Researcher: We are looking at a 66-residue minibinder against a bacterial ABM domain-containing protein, or one domain of it.
Target sequence: MADGSFRLIIRQGINVGKIYDFRKLAEEFTSCTQAEEPGTLGYEWFVNEDGSECYLNEYYRDSEAFLTHFASIGPKIGQMLTISPLLEAIVLGDPSAEVKRALSMLEPKYYMPVVGFCR
Starting design: MSRRENLLELLLRLGEEYPAVREELEARGAGERVSEEELRAMARSKVPPHARSAVEIVFAQAEALQ

Backbone model:
Amino acid sequence: MADGSFRLIIRQGINVGKIYDFRKLAEEFTSCTQAEEPGTLGYEWFVNEDGSECYLNEYYRDSEAFLTHFASIGPKIGQMLTISPLLEAIVLGDPSAEVKRALSMLEPKYYMPVVGFCR
Amino acid sequence: MSRRENLLELLLRLGEEYPAVREELEARGAGERVSEEELRAMARSKVPPHARSAVEIVFAQAEALQ
């Protein structure tokens, strides 16, 4: 059995008038992550109809892949959160204690695996 | 409500898992005499390097939530 892969599902608001800036930053995060992080298996952004909220679906091979991503995003995450604040965090899986500590101030909701597959 | 109050609440949440942050907040007092720059530097020094992004999240969220 592979290390515990997991998803981090983030909901963020998007400040009025900031949809263009938001899209540019999301594209930059995605490009850097795709180029530099083979352990980040998925990184997908979705916006609602009026551009007032987004969901980000992050998929990590294991807890160490997440911690690598988390260490690298510090300078960039501030820019994003200034225009698109965090509203909710959901963890699907059972990551390490250190991942849980790193995410603690987001107070994520944790859901343990039951059954499924991902191609 | 205020930026300062949001910041201190988020720092206390961080301190639940990183006790050195909570200990330092208690030692310095959470009063207005301690600058936000000093609080950021303190929090960054009291967490592992990978968790410094959590500190950046705290400060950005405090700004965004006011």
């Amino acid at each position: 059995m592979a290390d515990g892969s997991f998803r981090l599902i983030i909901r963020q608001g998007i400040n009025v008038g900031k949809i263009y800036d938001f899209r540019k930053l999301a594209e930059e995060f995605t490009s850097c992550t795709q180029a530099e992080e083979p352990g980040t298996l998925g990184y997908e952004w979705f916006v609602n109809e009026d551009g007032s909220e987004c969901y980000l679906n992050e998929y990590y091979r294991d807890s160490e892949a997440f911690l690598t991503h988390f260490a690298s995003i510090g300078p960039k995450i501030g820019q994003m959160l200034t225009i698109s604040p965090l509203l909710e965090a959901i963890v699907l899986g059972d990551p390490s204690a250190e991942v849980k500590r790193a995410l603690s101030m987001l107070e994520p909701k944790y859901y343990m695996p039951v059954v499924g597959f991902c191609r | 409500m205020s930026r300062r109050e949001n910041l201190l609440e988020l720092l206390l949440r961080l301190g639940e898992e990183y006790p050195a942050v909570r200990e330092e907040l208690e030692a310095r007092g959470a009063g207005e005499r301690v600058s936000e720059e000093e609080l950021r530097a303190m929090a960054r020094s009291k967490v592992p390097p990978h968790a410094r992004s959590a500190v950046e999240i705290v400060f950005a969220q405090a700004e965004a939530l006011q």
How does this design sit on the target before anything is changed?

Modeller: It uses two stretches of its chain. On helix 1 and the loop after it, the binder's R13 pairs its positive charge with the target's E107 and also hydrogen-bonds to the backbone of M105. E17 packs on the target's R101 and S104, and Y18 hydrogen-bonds to E98 and to the backbone of A102 while packing on R101. On the other side, H50 sits in a loop and meets the target's L67 and E98. Helix 4 follows: S53 hydrogen-bonds to the backbone of F70 and G74, A54 packs on F70, I57 reaches F70, I77, L81 and M105, A60 packs on L81, and Q61 hydrogen-bonds to the backbone of L86. All of this, structures and effects alike, is computed by a prediction model rather than measured, and real binding may differ.

Researcher: The first trial is V58A, on helix 4. V58 only grazes the target's M105. What does trimming it do?

Modeller: V58A is computed to be strongly unfavorable, so the parent stays as it is. The model no longer settles on a placement for the binder. Alanine offers less greasy surface than valine, which may matter even at a light contact, though so small a touch hardly explains so large a drop.

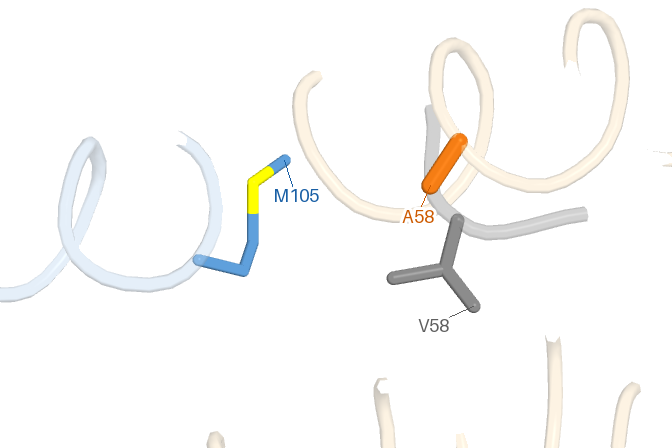
V58A on the earlier design's pose, with the old side chain gray, the new one orange and the target's M105 blue. These views use one predicted model apiece and draw its polar contacts as dashes; some don't hold up in repeat predictions, and the text doesn't count them.

Researcher: Next is A60W, also on helix 4, where A60 packs on the target's L81. Does a large aromatic ring suit that spot?

Modeller: Computed binding goes down sharply, and the parent is kept. The small alanine lies against L81, whereas with tryptophan the binder has no reliable predicted position. The likely reason is size: the ring probably needs more room than this close contact leaves.

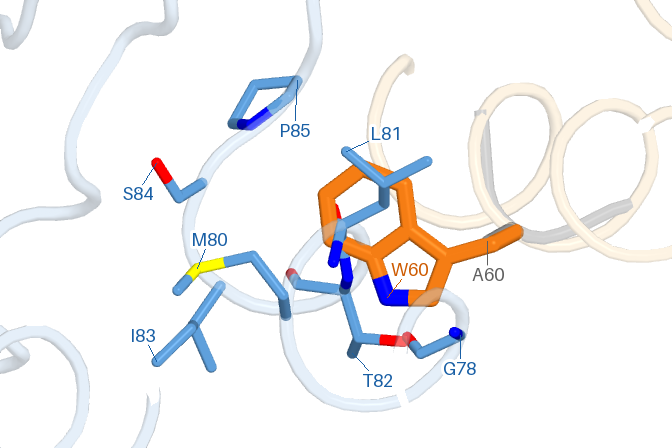
A60W on the earlier design's pose, near the target's G78, M80, L81, T82, I83, S84 and P85.

Researcher: The third trial is S53R. S53 is near the start of helix 4, hydrogen-bonded to the backbone of the target's F70 and G74 and packed on F70. What happens with arginine?

Modeller: The mutation is predicted to be highly damaging and is not carried forward. The serine's contacts give way to an interface the model cannot place with confidence. A long, charged side chain is probably a poor match for a site that held a small one beside F70.

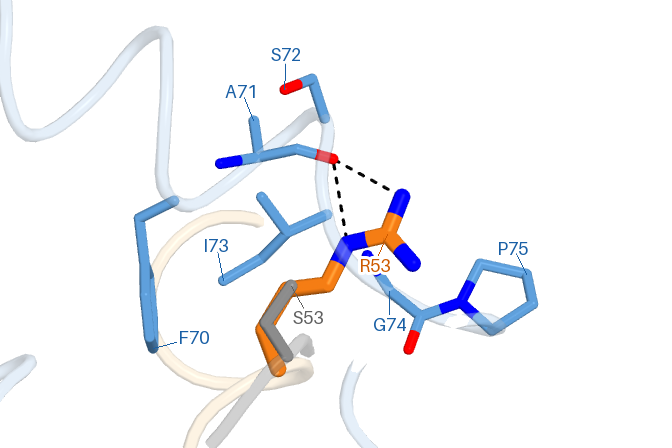
S53R beside the target's F70, A71, S72, I73, G74 and P75.

Researcher: S53G changes the same residue of the same parent, but removes the side chain altogether. How does that compare?

Modeller: It is predicted to be advantageous, a plain gain, and G53 joins the parent from here on. The serine's hydrogen bonds disappear, and glycine lightly touches the target's F70, G74 and I77. Elsewhere, the binder's L10 now packs on M105. Less bulk at position 53 may allow a better overall fit, but the contacts alone don't settle why losing hydrogen bonds helps.

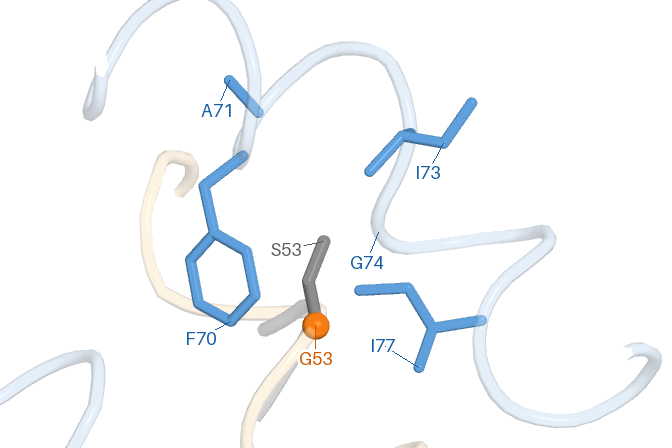
S53G with the target's F70, A71, I73, G74 and I77.

Researcher: With G53 in the parent, the next trial is A54K. A54 is the neighbor on helix 4, now in slight contact with the target's F70, A102 and M105. Can it carry a lysine?

Modeller: No: A54K is computed to be unfavorable by a wide margin, and the parent is unchanged. Alanine's light contacts are replaced by no dependable pose at all. Lysine brings both length and a positive charge to a mostly nonpolar patch, which probably suits it badly.

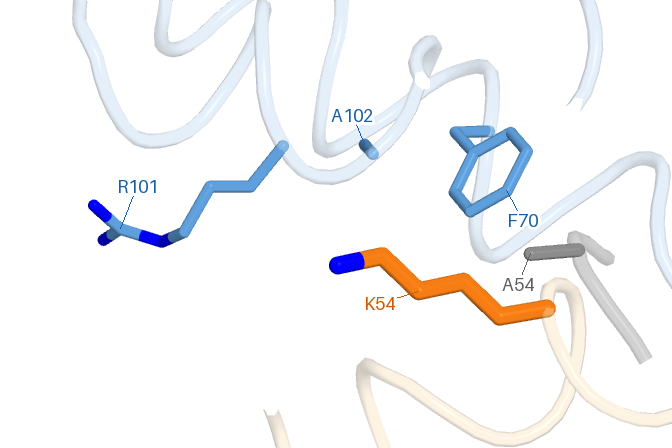
A54K near the target's F70, R101 and A102.

Researcher: Then L14R, on helix 1. L14 packs on the target's M105. What does a charge do there?

Modeller: Computed binding falls a long way, and L14 stays. Leucine gives M105 a nonpolar partner; with arginine, the predicted complex loses its definition. Swapping a greasy side chain for a charged one against methionine is the probable cause.

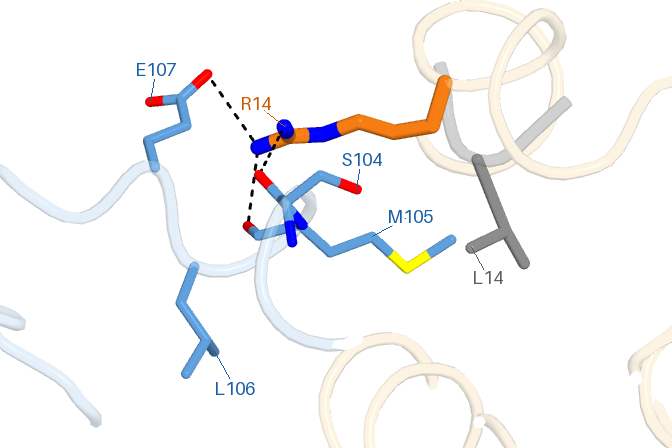
L14R with the target's S104, M105, L106 and E107.

Researcher: One residue earlier on helix 1 is R13, which in this parent packs on the target's M105 and forms a salt bridge with E107. What about R13I?

Modeller: R13I is predicted to be severely damaging, so arginine remains. Isoleucine cannot pair with the negative charge of E107, and the model finds no trustworthy arrangement for the mutant. Losing that charge pair is a reasonable explanation.

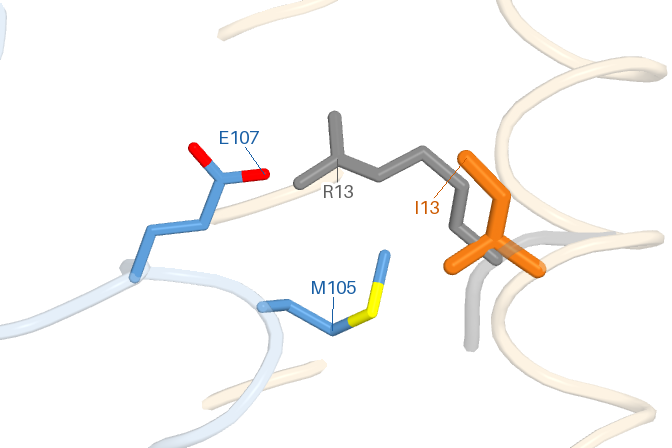
R13I beside the target's M105 and E107.

Researcher: R44Y is on helix 3, at a residue with no steady contact to the target. Does tyrosine change anything?

Modeller: Yes, computed binding goes up by a large margin, and Y44 is carried forward alongside G53. The new tyrosine only brushes the target's P75. Nearby, the binder's E56 now packs on P75, while I57 gives up its packing on F70. An aromatic ring next to a proline is plausible chemistry, but such modest contacts don't account for the size of the gain.

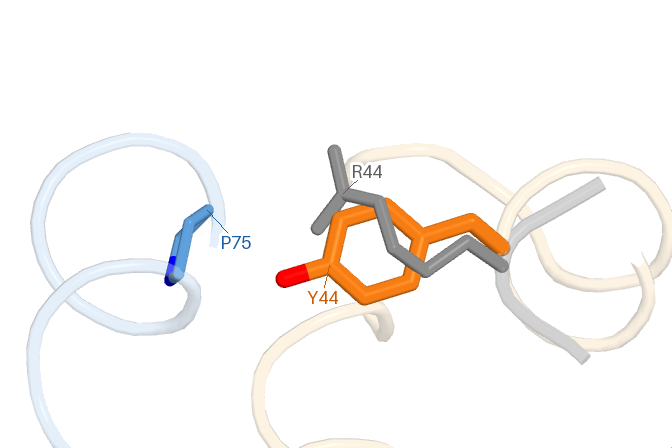
R44Y next to the target's P75.

Researcher: From this new parent, the trial is Q61L. Q61 is on helix 4 and now hydrogen-bonds to the backbone of the target's M105. Does it need to be polar?

Modeller: Apparently not: the mutation is predicted to be tolerated, with essentially no change, and the parent keeps Q61. Leucine loses the hydrogen bond but packs on M105 instead. One kind of contact may simply make up for the other.

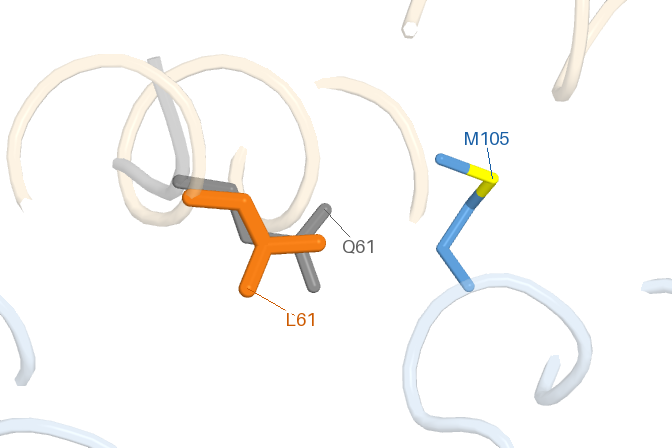
Q61L and the target's M105.

Researcher: E17D is a subtle one on helix 1. It keeps the negative charge but shortens the side chain that packs on the target's R101 and S104. Is the length important?

Modeller: E17D is computed to be neutral, and E17 stays in the parent. Aspartate still packs on R101 and gains a hydrogen bond to S104. Keeping the acid near the positively charged R101 probably preserves what matters here.

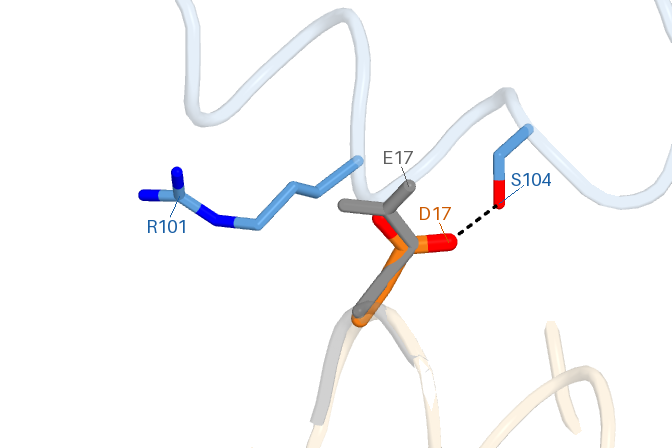
E17D facing the target's R101 and S104.

Researcher: Back to position 13 with R13T, a small polar residue in place of the arginine. How does it fare in the current parent?

Modeller: Badly: computed binding drops by a large amount, and the parent keeps R13. Threonine still packs on the target's M105, but the salt bridge with E107 is gone. Farther along, the binder's I57 trades its packing on I77 for F70. Since the M105 contact survives, the missing charge pair is the likelier culprit.

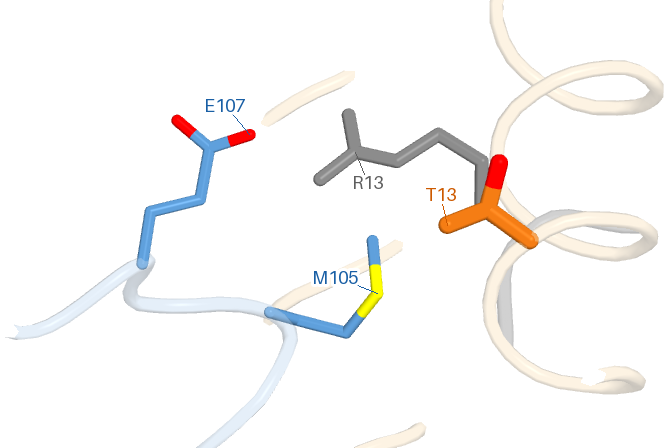
R13T with the target's M105 and E107.

Researcher: And R13L, which is greasy and longer than threonine?

Modeller: This too is predicted to be heavily damaging, and it is not adopted. Leucine packs on the target's M105 yet has no charge to offer E107, and I57 again loses its packing on I77. Nonpolar contact seems unable to replace the salt bridge.

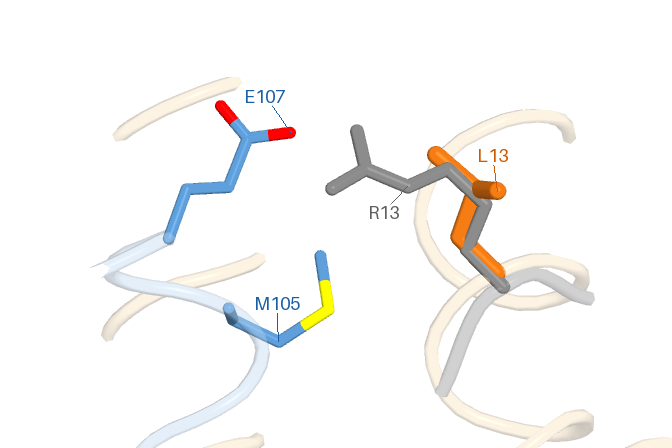
R13L with the target's M105 and E107.

Researcher: The next trial, A51Y, moves to the loop before helix 4, where A51 just touches the target's F70. Can a tyrosine reach more?

Modeller: It reaches more, but it is computed to be strongly unfavorable, so A51 stays. Y51 packs on the target's L67, E98 and A102. Meanwhile L14 lets go of M105, Y18 loses its hydrogen bond to the backbone of A102, and H50 no longer packs on L67. The bulky ring probably displaces neighbors that were already well used.

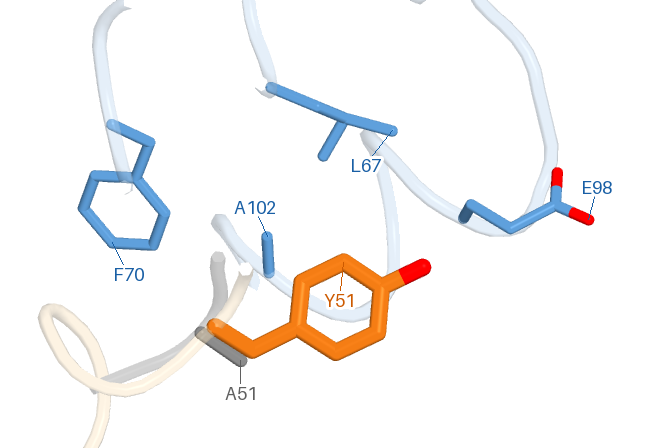
A51Y among the target's L67, F70, E98 and A102.

Researcher: G53Y puts a big aromatic side chain at position 53, where the parent has glycine. What follows?

Modeller: Computed binding goes down, clearly though not drastically, and G53 is retained. Tyrosine packs on the target's F70, I77, L86 and L106, and the binder's P49 and H50 gain contacts with A71 and F70. In exchange, E56 leaves P75 and I57 leaves I77. The added bulk may be shifting helix 4, at a cost the new contacts don't repay.

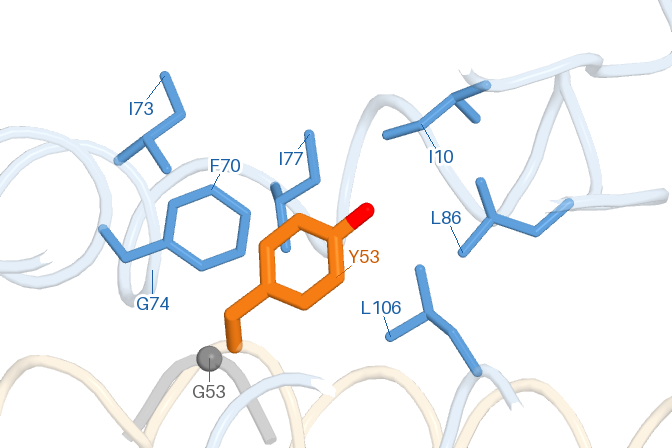
G53Y with the target's I10, F70, I73, G74, I77, L86 and L106.

Researcher: A51L returns to the loop alanine with a medium-sized nonpolar residue. Is that easier to fit than tyrosine?

Modeller: There is no sign of it: A51L is predicted to be very damaging, and the parent stands. The slight alanine contact with the target's F70 gives way to a complex without a reliable pose. Even leucine may be too large for this spot.

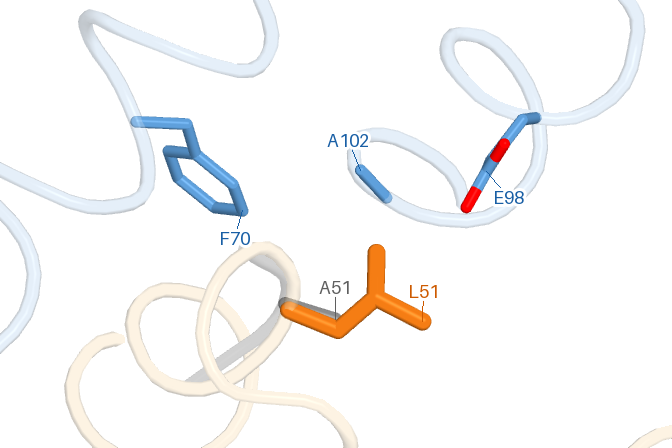
A51L near the target's F70, E98 and A102.

Researcher: Now Y18M. Y18 sits in the loop after helix 1, hydrogen-bonded to the target's E98 and the backbone of A102 and packed on R101. Can methionine stand in?

Modeller: Computed binding falls steeply, and Y18 remains. Methionine barely meets R101 and A102, and both hydrogen bonds are lost. It has no hydroxyl group and no ring, so it probably cannot do the tyrosine's job.

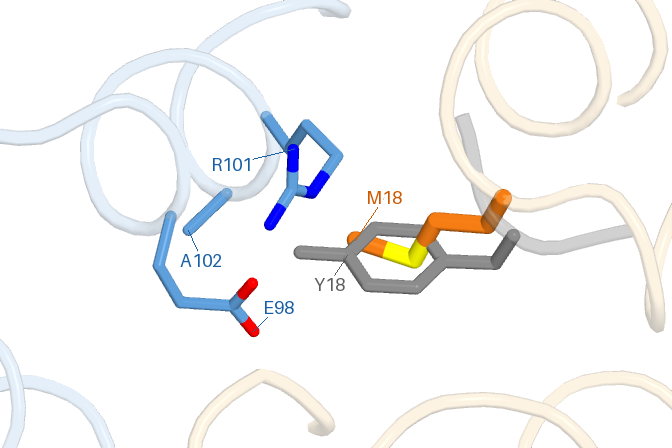
Y18M with the target's E98, R101 and A102.

Researcher: P49A is a milder change in the loop before helix 4, where P49 grazes the target's A71. Does the proline matter?

Modeller: Very little, it seems: P49A is predicted to be tolerated, level with the parent, which keeps P49. Alanine makes the same faint contact with A71. With so little resting on this side chain, a neutral result is unsurprising.

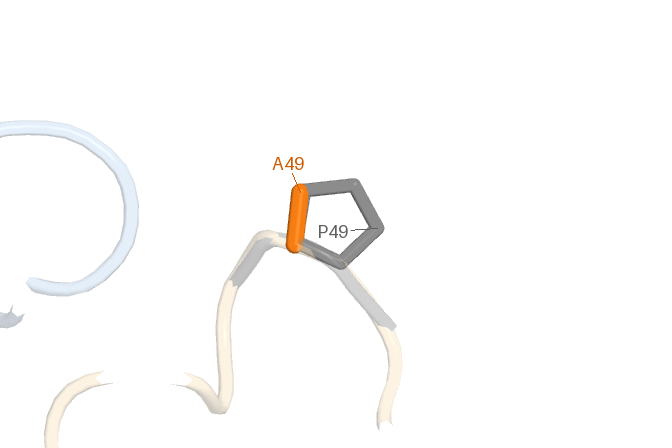
P49A in the binder's loop, with no target residue close enough to be drawn.

Researcher: Y18L tries leucine at the loop tyrosine. What is the effect?

Modeller: It is computed to be unfavorable, again by a large margin, and is left out. Leucine cannot supply the hydrogen bonds to the target's E98 and A102, and the predicted binding arrangement becomes unreliable. As with methionine, the loss of the polar, aromatic side chain is the likely reason.

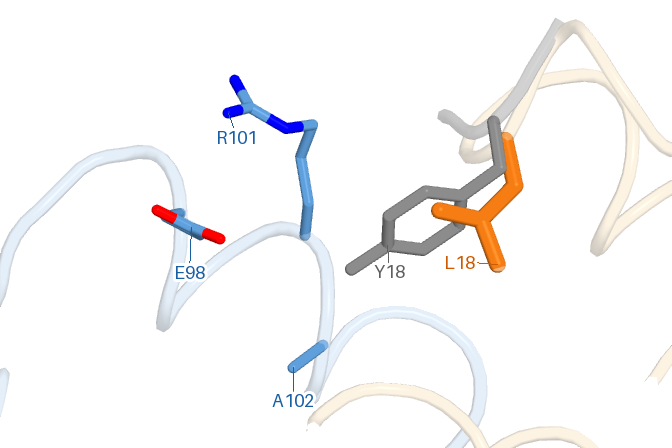
Y18L with the target's E98, R101 and A102.

Researcher: E56Y is on helix 4, where E56 packs on the target's P75. Would an aromatic residue do better?

Modeller: No, computed binding goes down, a plain loss, and E56 stays. Tyrosine packs on both G74 and P75, and the binder's A54 and I57 each gain packing on F70. The contacts look richer, so they don't explain the result.

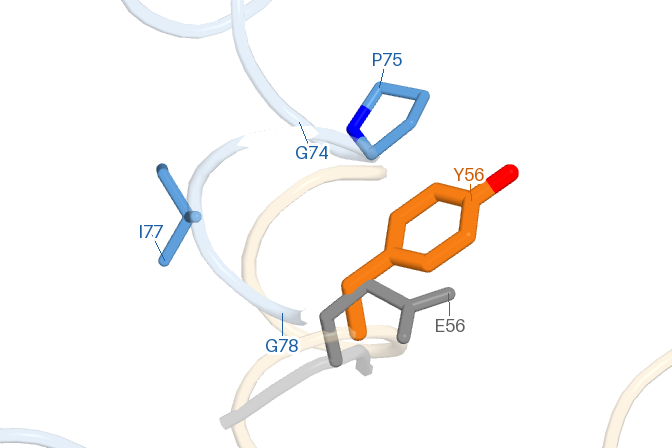
E56Y with the target's G74, P75, I77 and G78.

Researcher: Where does that leave the best design?

Modeller: It is the parent carrying S53G and R44Y, predicted to be far better than the start, with a confident interface.
Best design: MSRRENLLELLLRLGEEYPAVREELEARGAGERVSEEELRAMAYSKVPPHARGAVEIVFAQAEALQ

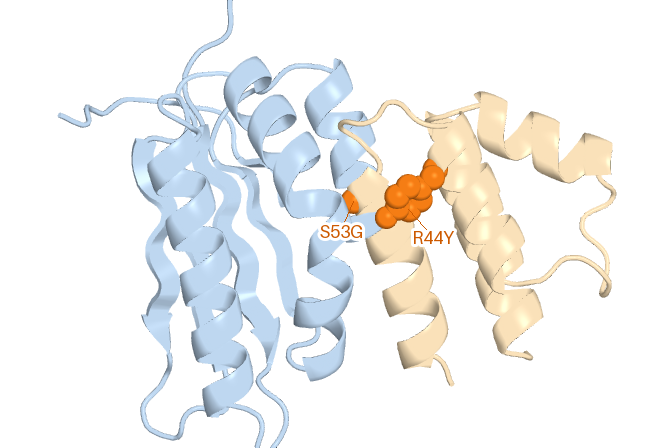
The whole complex, target pale blue and binder pale orange, with the side chains that differ from the start as orange spheres.

Researcher: So what does this target want from a binder?

Modeller: The predictions favor an arginine at 13, paired with the target's E107; isoleucine, threonine and leucine all fail there. They favor tyrosine at 18, which combines hydrogen bonds to E98 and the A102 backbone with packing on R101. An acid suits 17, beside R101, and either length serves. Around the target's M105, nonpolar side chains at 14 and 58 look important, while 61 accepts glutamine or leucine.

Where helix 4 and its leading loop lie close to the target, small residues are favored: alanine at 51, 54 and 60, and glycine at 53. What to avoid is bulk at those four positions, and charge at 14. Tyrosine at 44 is expected to help greatly, for reasons the contacts leave open, and glutamate at 56 is preferred to tyrosine. The broader lesson is that extra contacts don't guarantee a better prediction: A51Y, G53Y and E56Y all add packing, and all are predicted to bind less well.